Interviewer: The target is a bacterial DUF5615 domain-containing protein.

Target sequence: MLQLASDADLHGGIVKVLQKNSAIDFVRSIDVLPEGTEDPDVLAWAAGEGRVLISNDRQTMTDAAKTRMQQGLPMPGVIFTDIDNHSVGRAINDILVIAEAMPPEEARAIGLLYVPF

Starting binder sequence: SEEEVKKLIEKIAEVTEEIREKPSDDLEEDLENLLKKIDSYPPASIPNKKNAKRGAKIILKWFKKNNQ

Predicted structure:
Amino acid sequence: MLQLASDADLHGGIVKVLQKNSAIDFVRSIDVLPEGTEDPDVLAWAAGEGRVLISNDRQTMTDAAKTRMQQGLPMPGVIFTDIDNHSVGRAINDILVIAEAMPPEEARAIGLLYVPF
Amino acid sequence: SEEEVKKLIEKIAEVTEEIREKPSDDLEEDLENLLKKIDSYPPASIPNKKNAKRGAKIILKWFKKNNQ
Repeated sequence: MLQLASDADLHGGIVKVLQKNSAIDFVRSIDVLPEGTEDPDVLAWAAGEGRVLISNDRQTMTDAAKTRMQQGLPMPGVIFTDIDNHSVGRAINDILVIAEAMPPEEARAIGLLYVPF
Repeated sequence: SEEEVKKLIEKIAEVTEEIREKPSDDLEEDLENLLKKIDSYPPASIPNKKNAKRGAKIILKWFKKNNQ
């Protein structure tokens, strides 16, 4: 099962479900990192713990992830949510499916994942 | 055609939602057949095809893990 993290801006409905699920190892960046930590440093923290980072579909986090991969640094994966136009429930379900069923090596090989499917 | 692939993507989403709610071997077979059908279209010409295929594959892995 994948270990998960979130940046500060992840939708609260998703955070609530992940925090309540005792089978999911999930950590918010805001509980462990200083306020105002920038996207590359949030990602580096998640990667250093071997966690797949869940983030809103943001250009700056996309750029940070691409830069990290280009530098050859460990990058366990990033799941981007696009819920401005989509159901939060579908995004949650797809995150849970990925966490349960996707091997860590596959998440790392893909790098950037997008939910809902 | 582009329209045919859009309909396949929508159908894949419906089956993946249904299979998560009520898993069955028939739905697994349906999803496998839909995946084969969407693979018959050119990979670069169709938006969201890559994401839909990835989703279908991980849902099938999930199904096998939870229905053994």

Designer: All structures and binding effects here come from computation, not measurement.

Interviewer: What does N51->L do, in the binder's third helix?

Designer: Predicted affinity is lower, so the starting design remains the parent. N51 lies against the target's Y114 and hydrogen-bonds to its backbone. Leucine's side chain cannot make that bond, which may be why the variant has no reliable docked position.

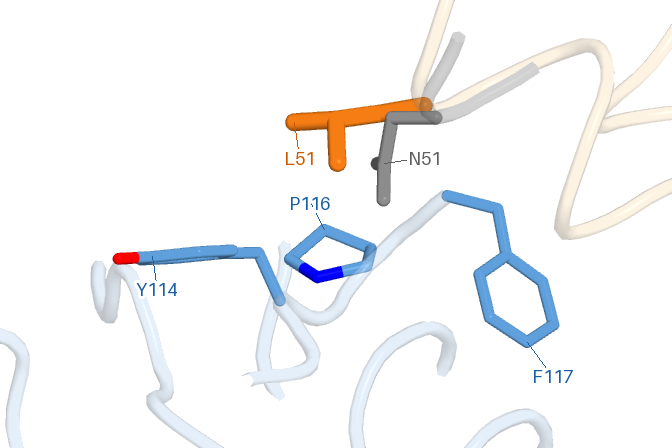
N51->L near the target's Y114, P116 and F117, with the old side chain gray, the new one orange and target residues blue. Only one of the repeated predictions is pictured each time, with dashes for its possible hydrogen bonds; the description keeps to bonds found in a majority of the models.

Interviewer: And A44->S/R54->H/K61->R/F63->A, in a loop and helix 3?

Designer: This set is predicted to boost binding and becomes the parent. H54 keeps the contact with the target's I110 and adds L113. R61 retains the salt bridge to the target's E106 and also hydrogen-bonds to the A101 backbone. Binder positions 44 and 63 make no lasting contact, and W62 and K65 lose some of theirs. No one mutation can be credited.

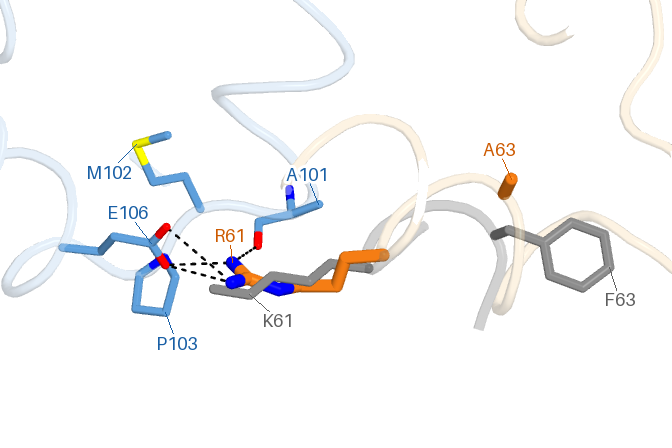
K61->R and F63->A, with the target's A101, M102, P103 and E106.

Interviewer: What about I59->A/W62->Y, both in helix 3?

Designer: Predicted affinity drops. Alanine loses I59's contact with the target's V97, while tyrosine rests on V97 and E100 without tryptophan's hydrogen bond to E100. Either loss could matter.

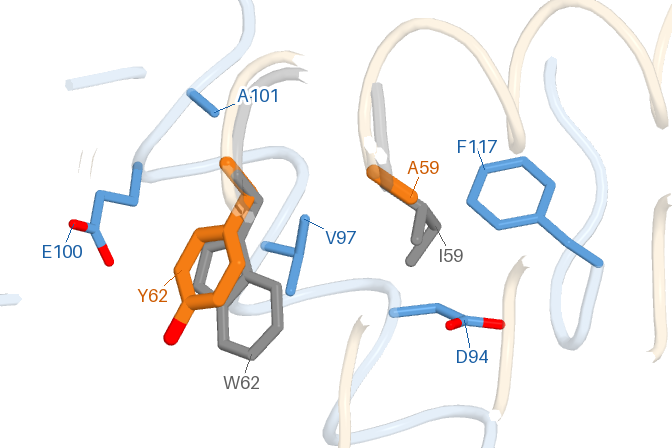
I59->A and W62->Y, with the target's D94, V97, E100 and A101.

Interviewer: How does E17->P/R20->Q/N51->D/I58->L fare, across helices 1 and 3?

Designer: It is predicted to diminish binding sharply, and no dependable complex emerges. Proline may distort helix 1, and glutamine gives up R20's salt bridge to the target's D94. The binder's N51 and I58, which both touch the target's F117, change too, so the cause is unclear.

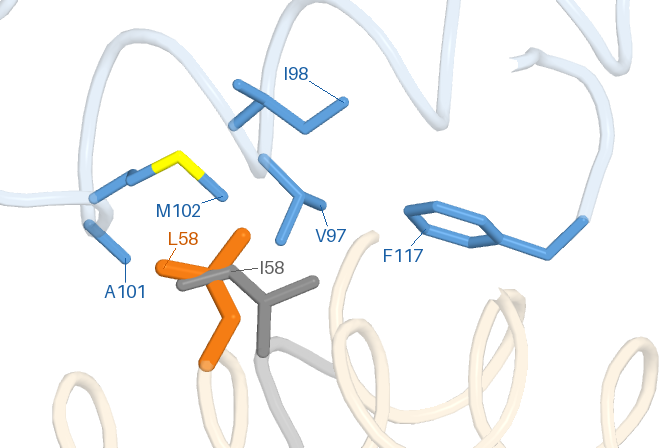
I58->L among the target's V97, A101, M102 and F117.

Interviewer: And E17->R/R20->K/I58->F/R61->I, in the same helices?

Designer: Predicted affinity is far lower, with the docking again uncertain. R17 would bring positive charge toward the target's R90, and I61 cannot pair with its E106. Phenylalanine may also crowd I58's spot against the target's A101, M102 and F117.

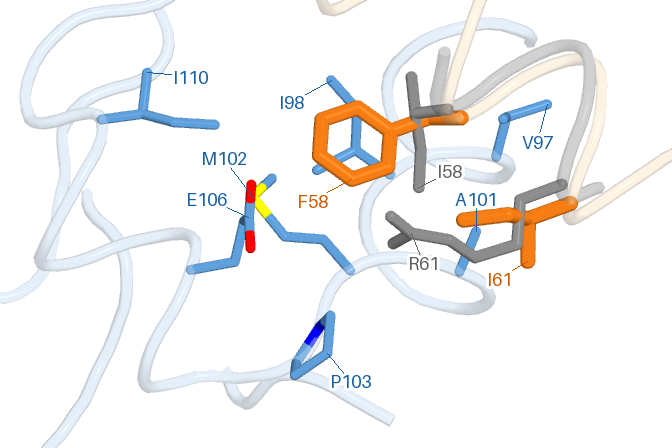
I58->F and R61->I, with the target's V97, A101, M102 and E106.

Interviewer: What happens with E28->L/W62->F, in helices 2 and 3?

Designer: Predicted affinity rises, and both carry forward. F62 gives up the hydrogen bond to the target's E100 but lies across V97, E100 and A101, suggesting that a nonpolar ring suits this patch. The binder's R20 gains contacts with the target's R90 and F117, while I59 loses V97. L28 has no stable target contact, though it could still contribute.

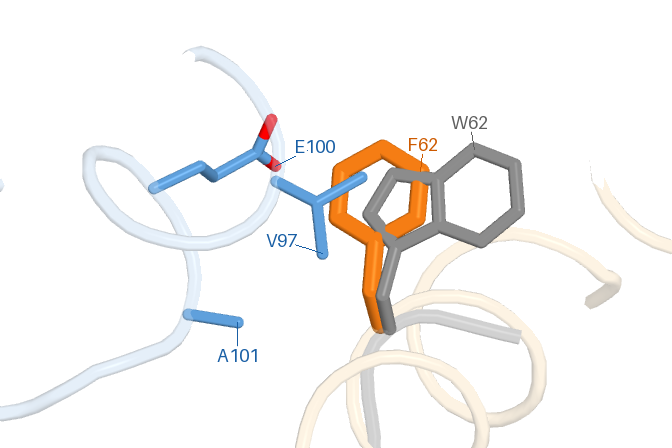
W62->F beside the target's V97, E100 and A101.

Interviewer: Now E17->Q/N51->A/F62->A/K65->Q?

Designer: A steep fall in affinity is predicted, and the binder's placement becomes unreliable. The variant removes E17's salt bridge to the target's R90, N51's bond to the Y114 backbone and the ring at binder position 62. K65 only grazes the target's E100, so it probably matters less.

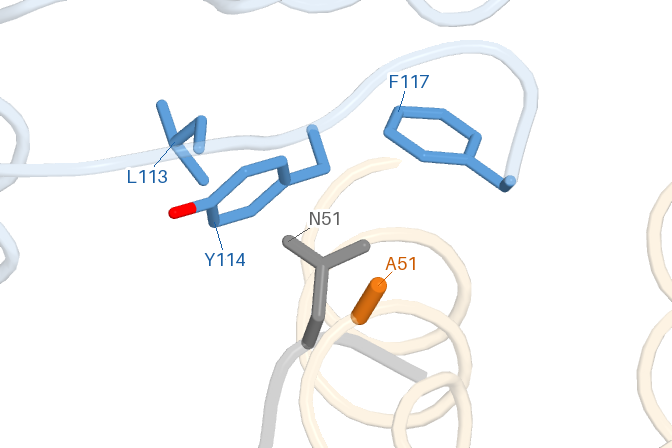
N51->A near the target's L113, Y114 and F117.

Interviewer: And N51->Q/F62->Y/N66->H, all in helix 3?

Designer: These are predicted to diminish binding, despite extra hydrogen bonds. Q51 bonds to the backbone of the target's L112 as well as Y114, and H66 bonds to E100. Y62 keeps phenylalanine's contacts. However, Q51 leaves the target's F117, H54 leaves L113 and E17 no longer rests on R90. The longer amide may shift the binder, but it isn't tested alone.

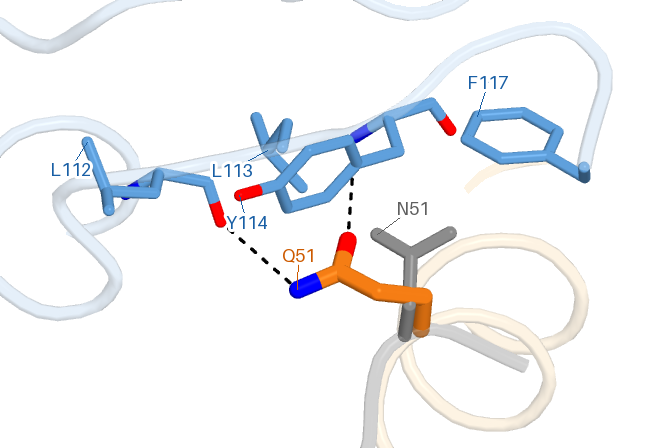
N51->Q with the target's L112, L113, Y114 and F117.

Interviewer: What does R20->L do, in helix 1?

Designer: Predicted affinity is much higher, making this the new parent. R20 forms a salt bridge with the target's D94 and a hydrogen bond to the F117 backbone, but it also sits close to the positively charged R90. Leucine only brushes R90, N93, D94 and V97. The binder's T16 and the backbone of A13 now hydrogen-bond to R90. I infer that a compact nonpolar residue relieves repulsion and lets helix 1 engage R90, outweighing the lost bonds.

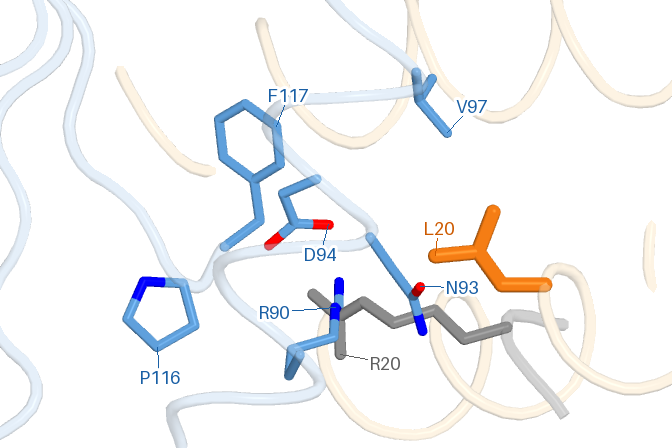
R20->L with the target's R90, N93, D94, V97 and F117.

Interviewer: How about L20->H/N51->W/I59->V/F62->Y?

Designer: This combination is predicted to diminish binding greatly and yields no trustworthy arrangement. Tryptophan puts a bulky ring where N51 bonds to the target's Y114 backbone, and histidine makes position 20 polar again. Their effects can't be separated from the smaller changes at 59 and 62.

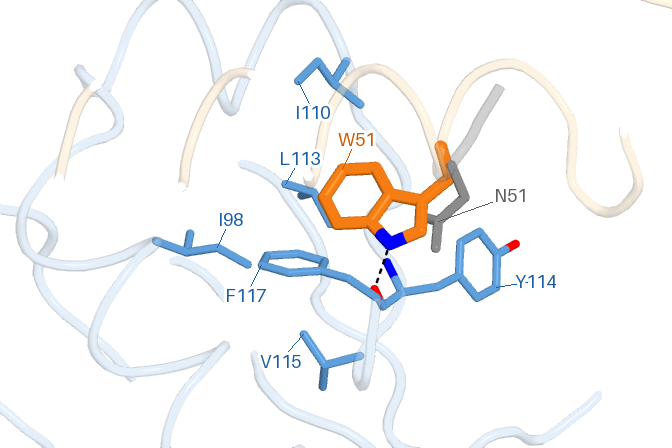
N51->W near the target's I110, L113, Y114 and F117.

Interviewer: And T16->Y/L20->N/N51->I/G55->Y?

Designer: Affinity is predicted to be much lower, with no clear binding position. The variant replaces the binder's T16 and N51, which hydrogen-bond to the target's R90 and Y114. G55, in helix 3, is just within reach of the target's F117, so tyrosine may not fit there.

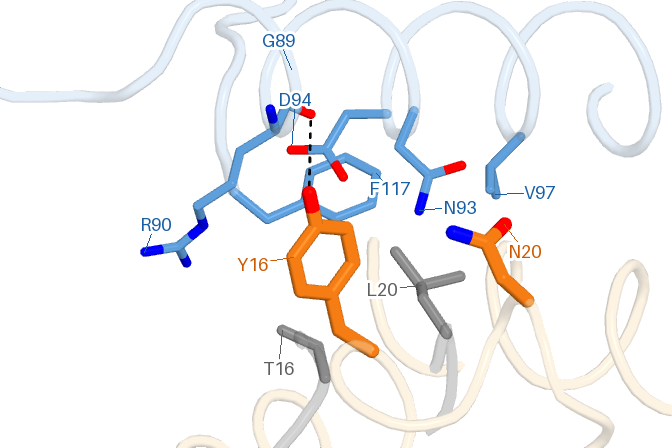
T16->Y and L20->N, with the target's R90, N93, D94 and V97.

Interviewer: What about E21->D, in helix 1?

Designer: Predicted affinity is essentially unchanged, and the parent stays. The side chain shortens but keeps its charge, and neither version holds a contact with the target.

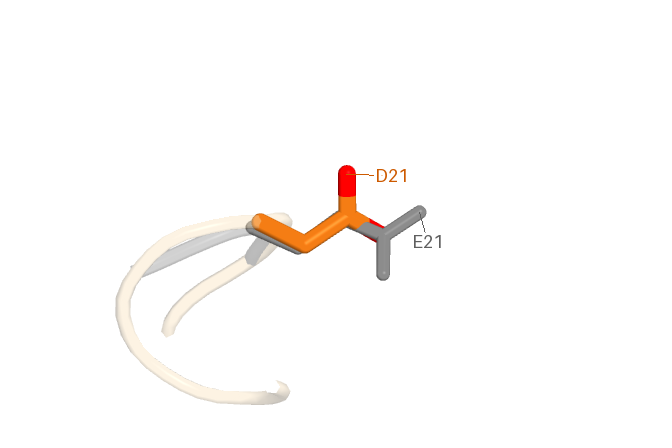
E21->D, with no target residue near enough to draw.

Interviewer: And E17->Y, a turn earlier?

Designer: It is predicted to diminish binding. Tyrosine leans on the target's R90, which glutamate only skims. Yet the binder's T16 loses its bond to R90, and I58 loses the target's V97, although L20 settles onto it. The ring may disturb how R90 is held, and it removes a complementary charge.

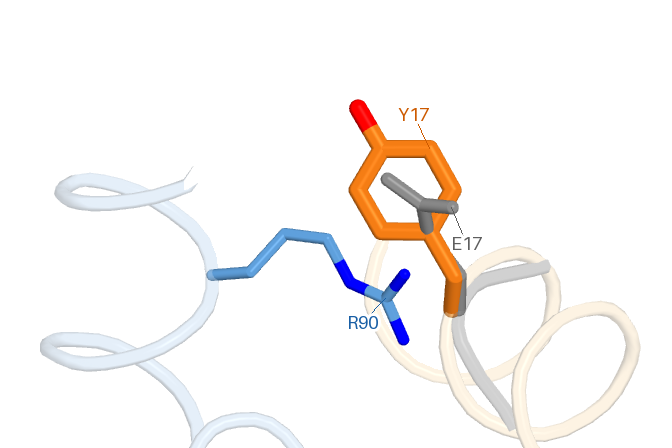
E17->Y beside the target's R90.

Interviewer: What does L20->H do by itself?

Designer: Predicted affinity falls a long way. Histidine contacts the target's N93 and hydrogen-bonds to D94, but the bonds from the binder's A13 and T16 to R90 disappear. As with arginine here, engaging D94 seems to come at the expense of that grip on R90.

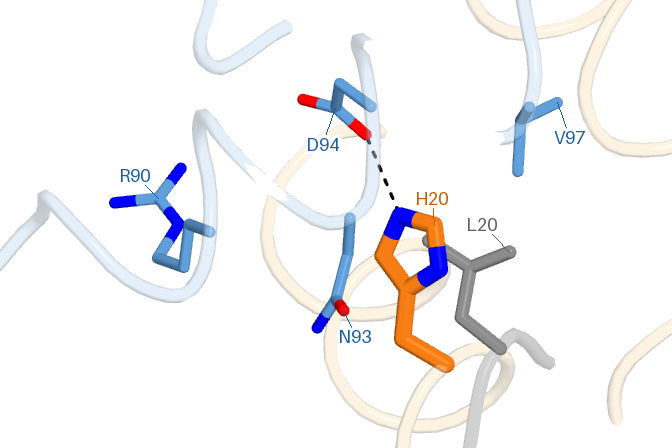
L20->H with the target's R90, N93, D94 and V97.

Interviewer: And I46->V/K53->I/N67->Y, in the loop and helix 3?

Designer: Predicted affinity is higher, and the parent takes all three. None of these positions has a persistent target contact before or after, so the contacts don't explain the gain.

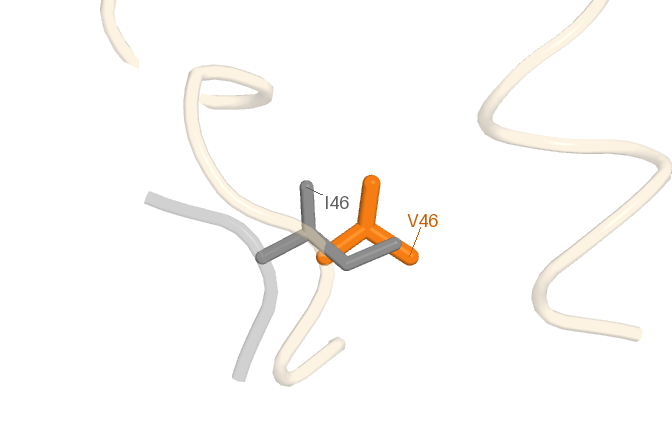
I46->V, with no target residue close enough to show.

Interviewer: How does N51->L fare on this parent?

Designer: A large loss of binding is predicted, and the docking is unresolved. N51 touches the target's Y114 and F117 and bonds to the Y114 backbone. Leucine is similar in size, so the missing amide is the likely cause.

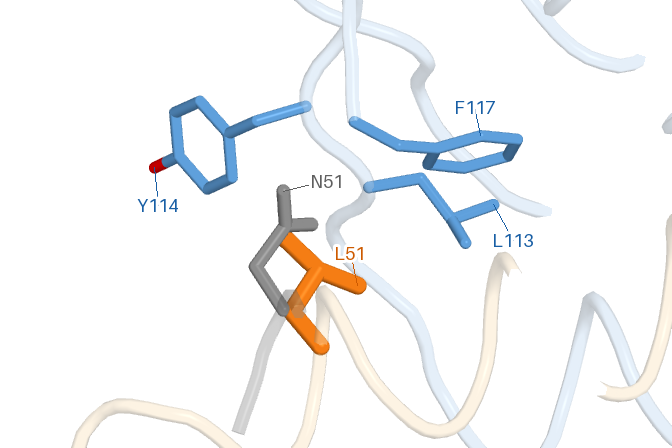
N51->L with the target's L113, Y114 and F117.

Interviewer: And E17->R alone?

Designer: Predicted affinity is far lower. Arginine places a positive charge near the target's R90, which loses its bonds to the binder's A13 and T16 and its contact with L20. Repulsion plausibly breaks up that cluster.

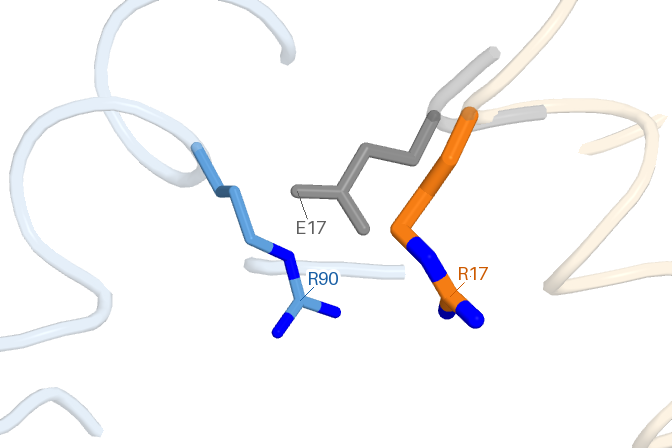
E17->R beside the target's R90.

Interviewer: Which design is best overall?

Designer: It is the one carrying R20->L/E28->L/A44->S/I46->V/K53->I/R54->H/K61->R/W62->F/F63->A/N67->Y. Its predicted affinity is far higher than the starting design's, and its interface is modelled with confidence.

Final binder sequence: SEEEVKKLIEKIAEVTEEILEKPSDDLLEDLENLLKKIDSYPPSSVPNKKNAIHGAKIILRFAKKNYQ

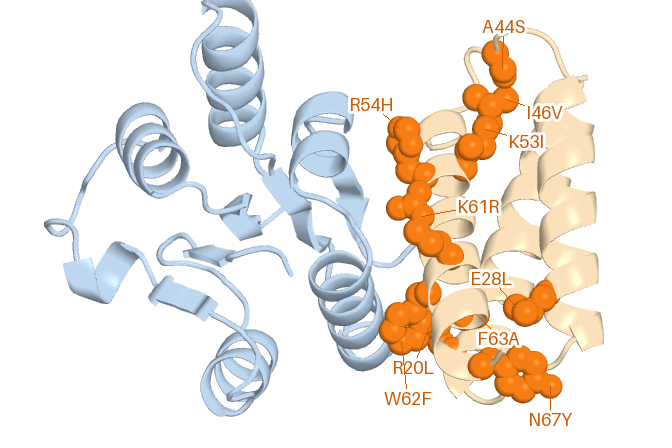
The final complex, with the target pale blue, the binder pale orange and side chains that differ from the start as orange spheres.

Interviewer: What does this target want from a binder?

Designer: On helix 1, the predictions favor holding the target's R90 with the binder's A13 backbone and T16, alongside a nonpolar leucine at 20 and glutamate at 17. On helix 3, they favor asparagine at 51, whose short amide bonds to the target's Y114 backbone.

The rest of helix 3 is supported by its contacts and by combined mutations. Hydrophobic I58 covers the target's V97, A101, M102 and F117, and the F62 ring spans V97, E100 and A101. H54 meets the target's I110 and L113, while positively charged R61 pairs with E106.

The predictions argue against positive charge near R90, tyrosine at 17, histidine at 20 and replacing N51, as every variant that changes it fares worse. They also caution against adding a hydrogen bond or salt bridge at the cost of the contacts around it.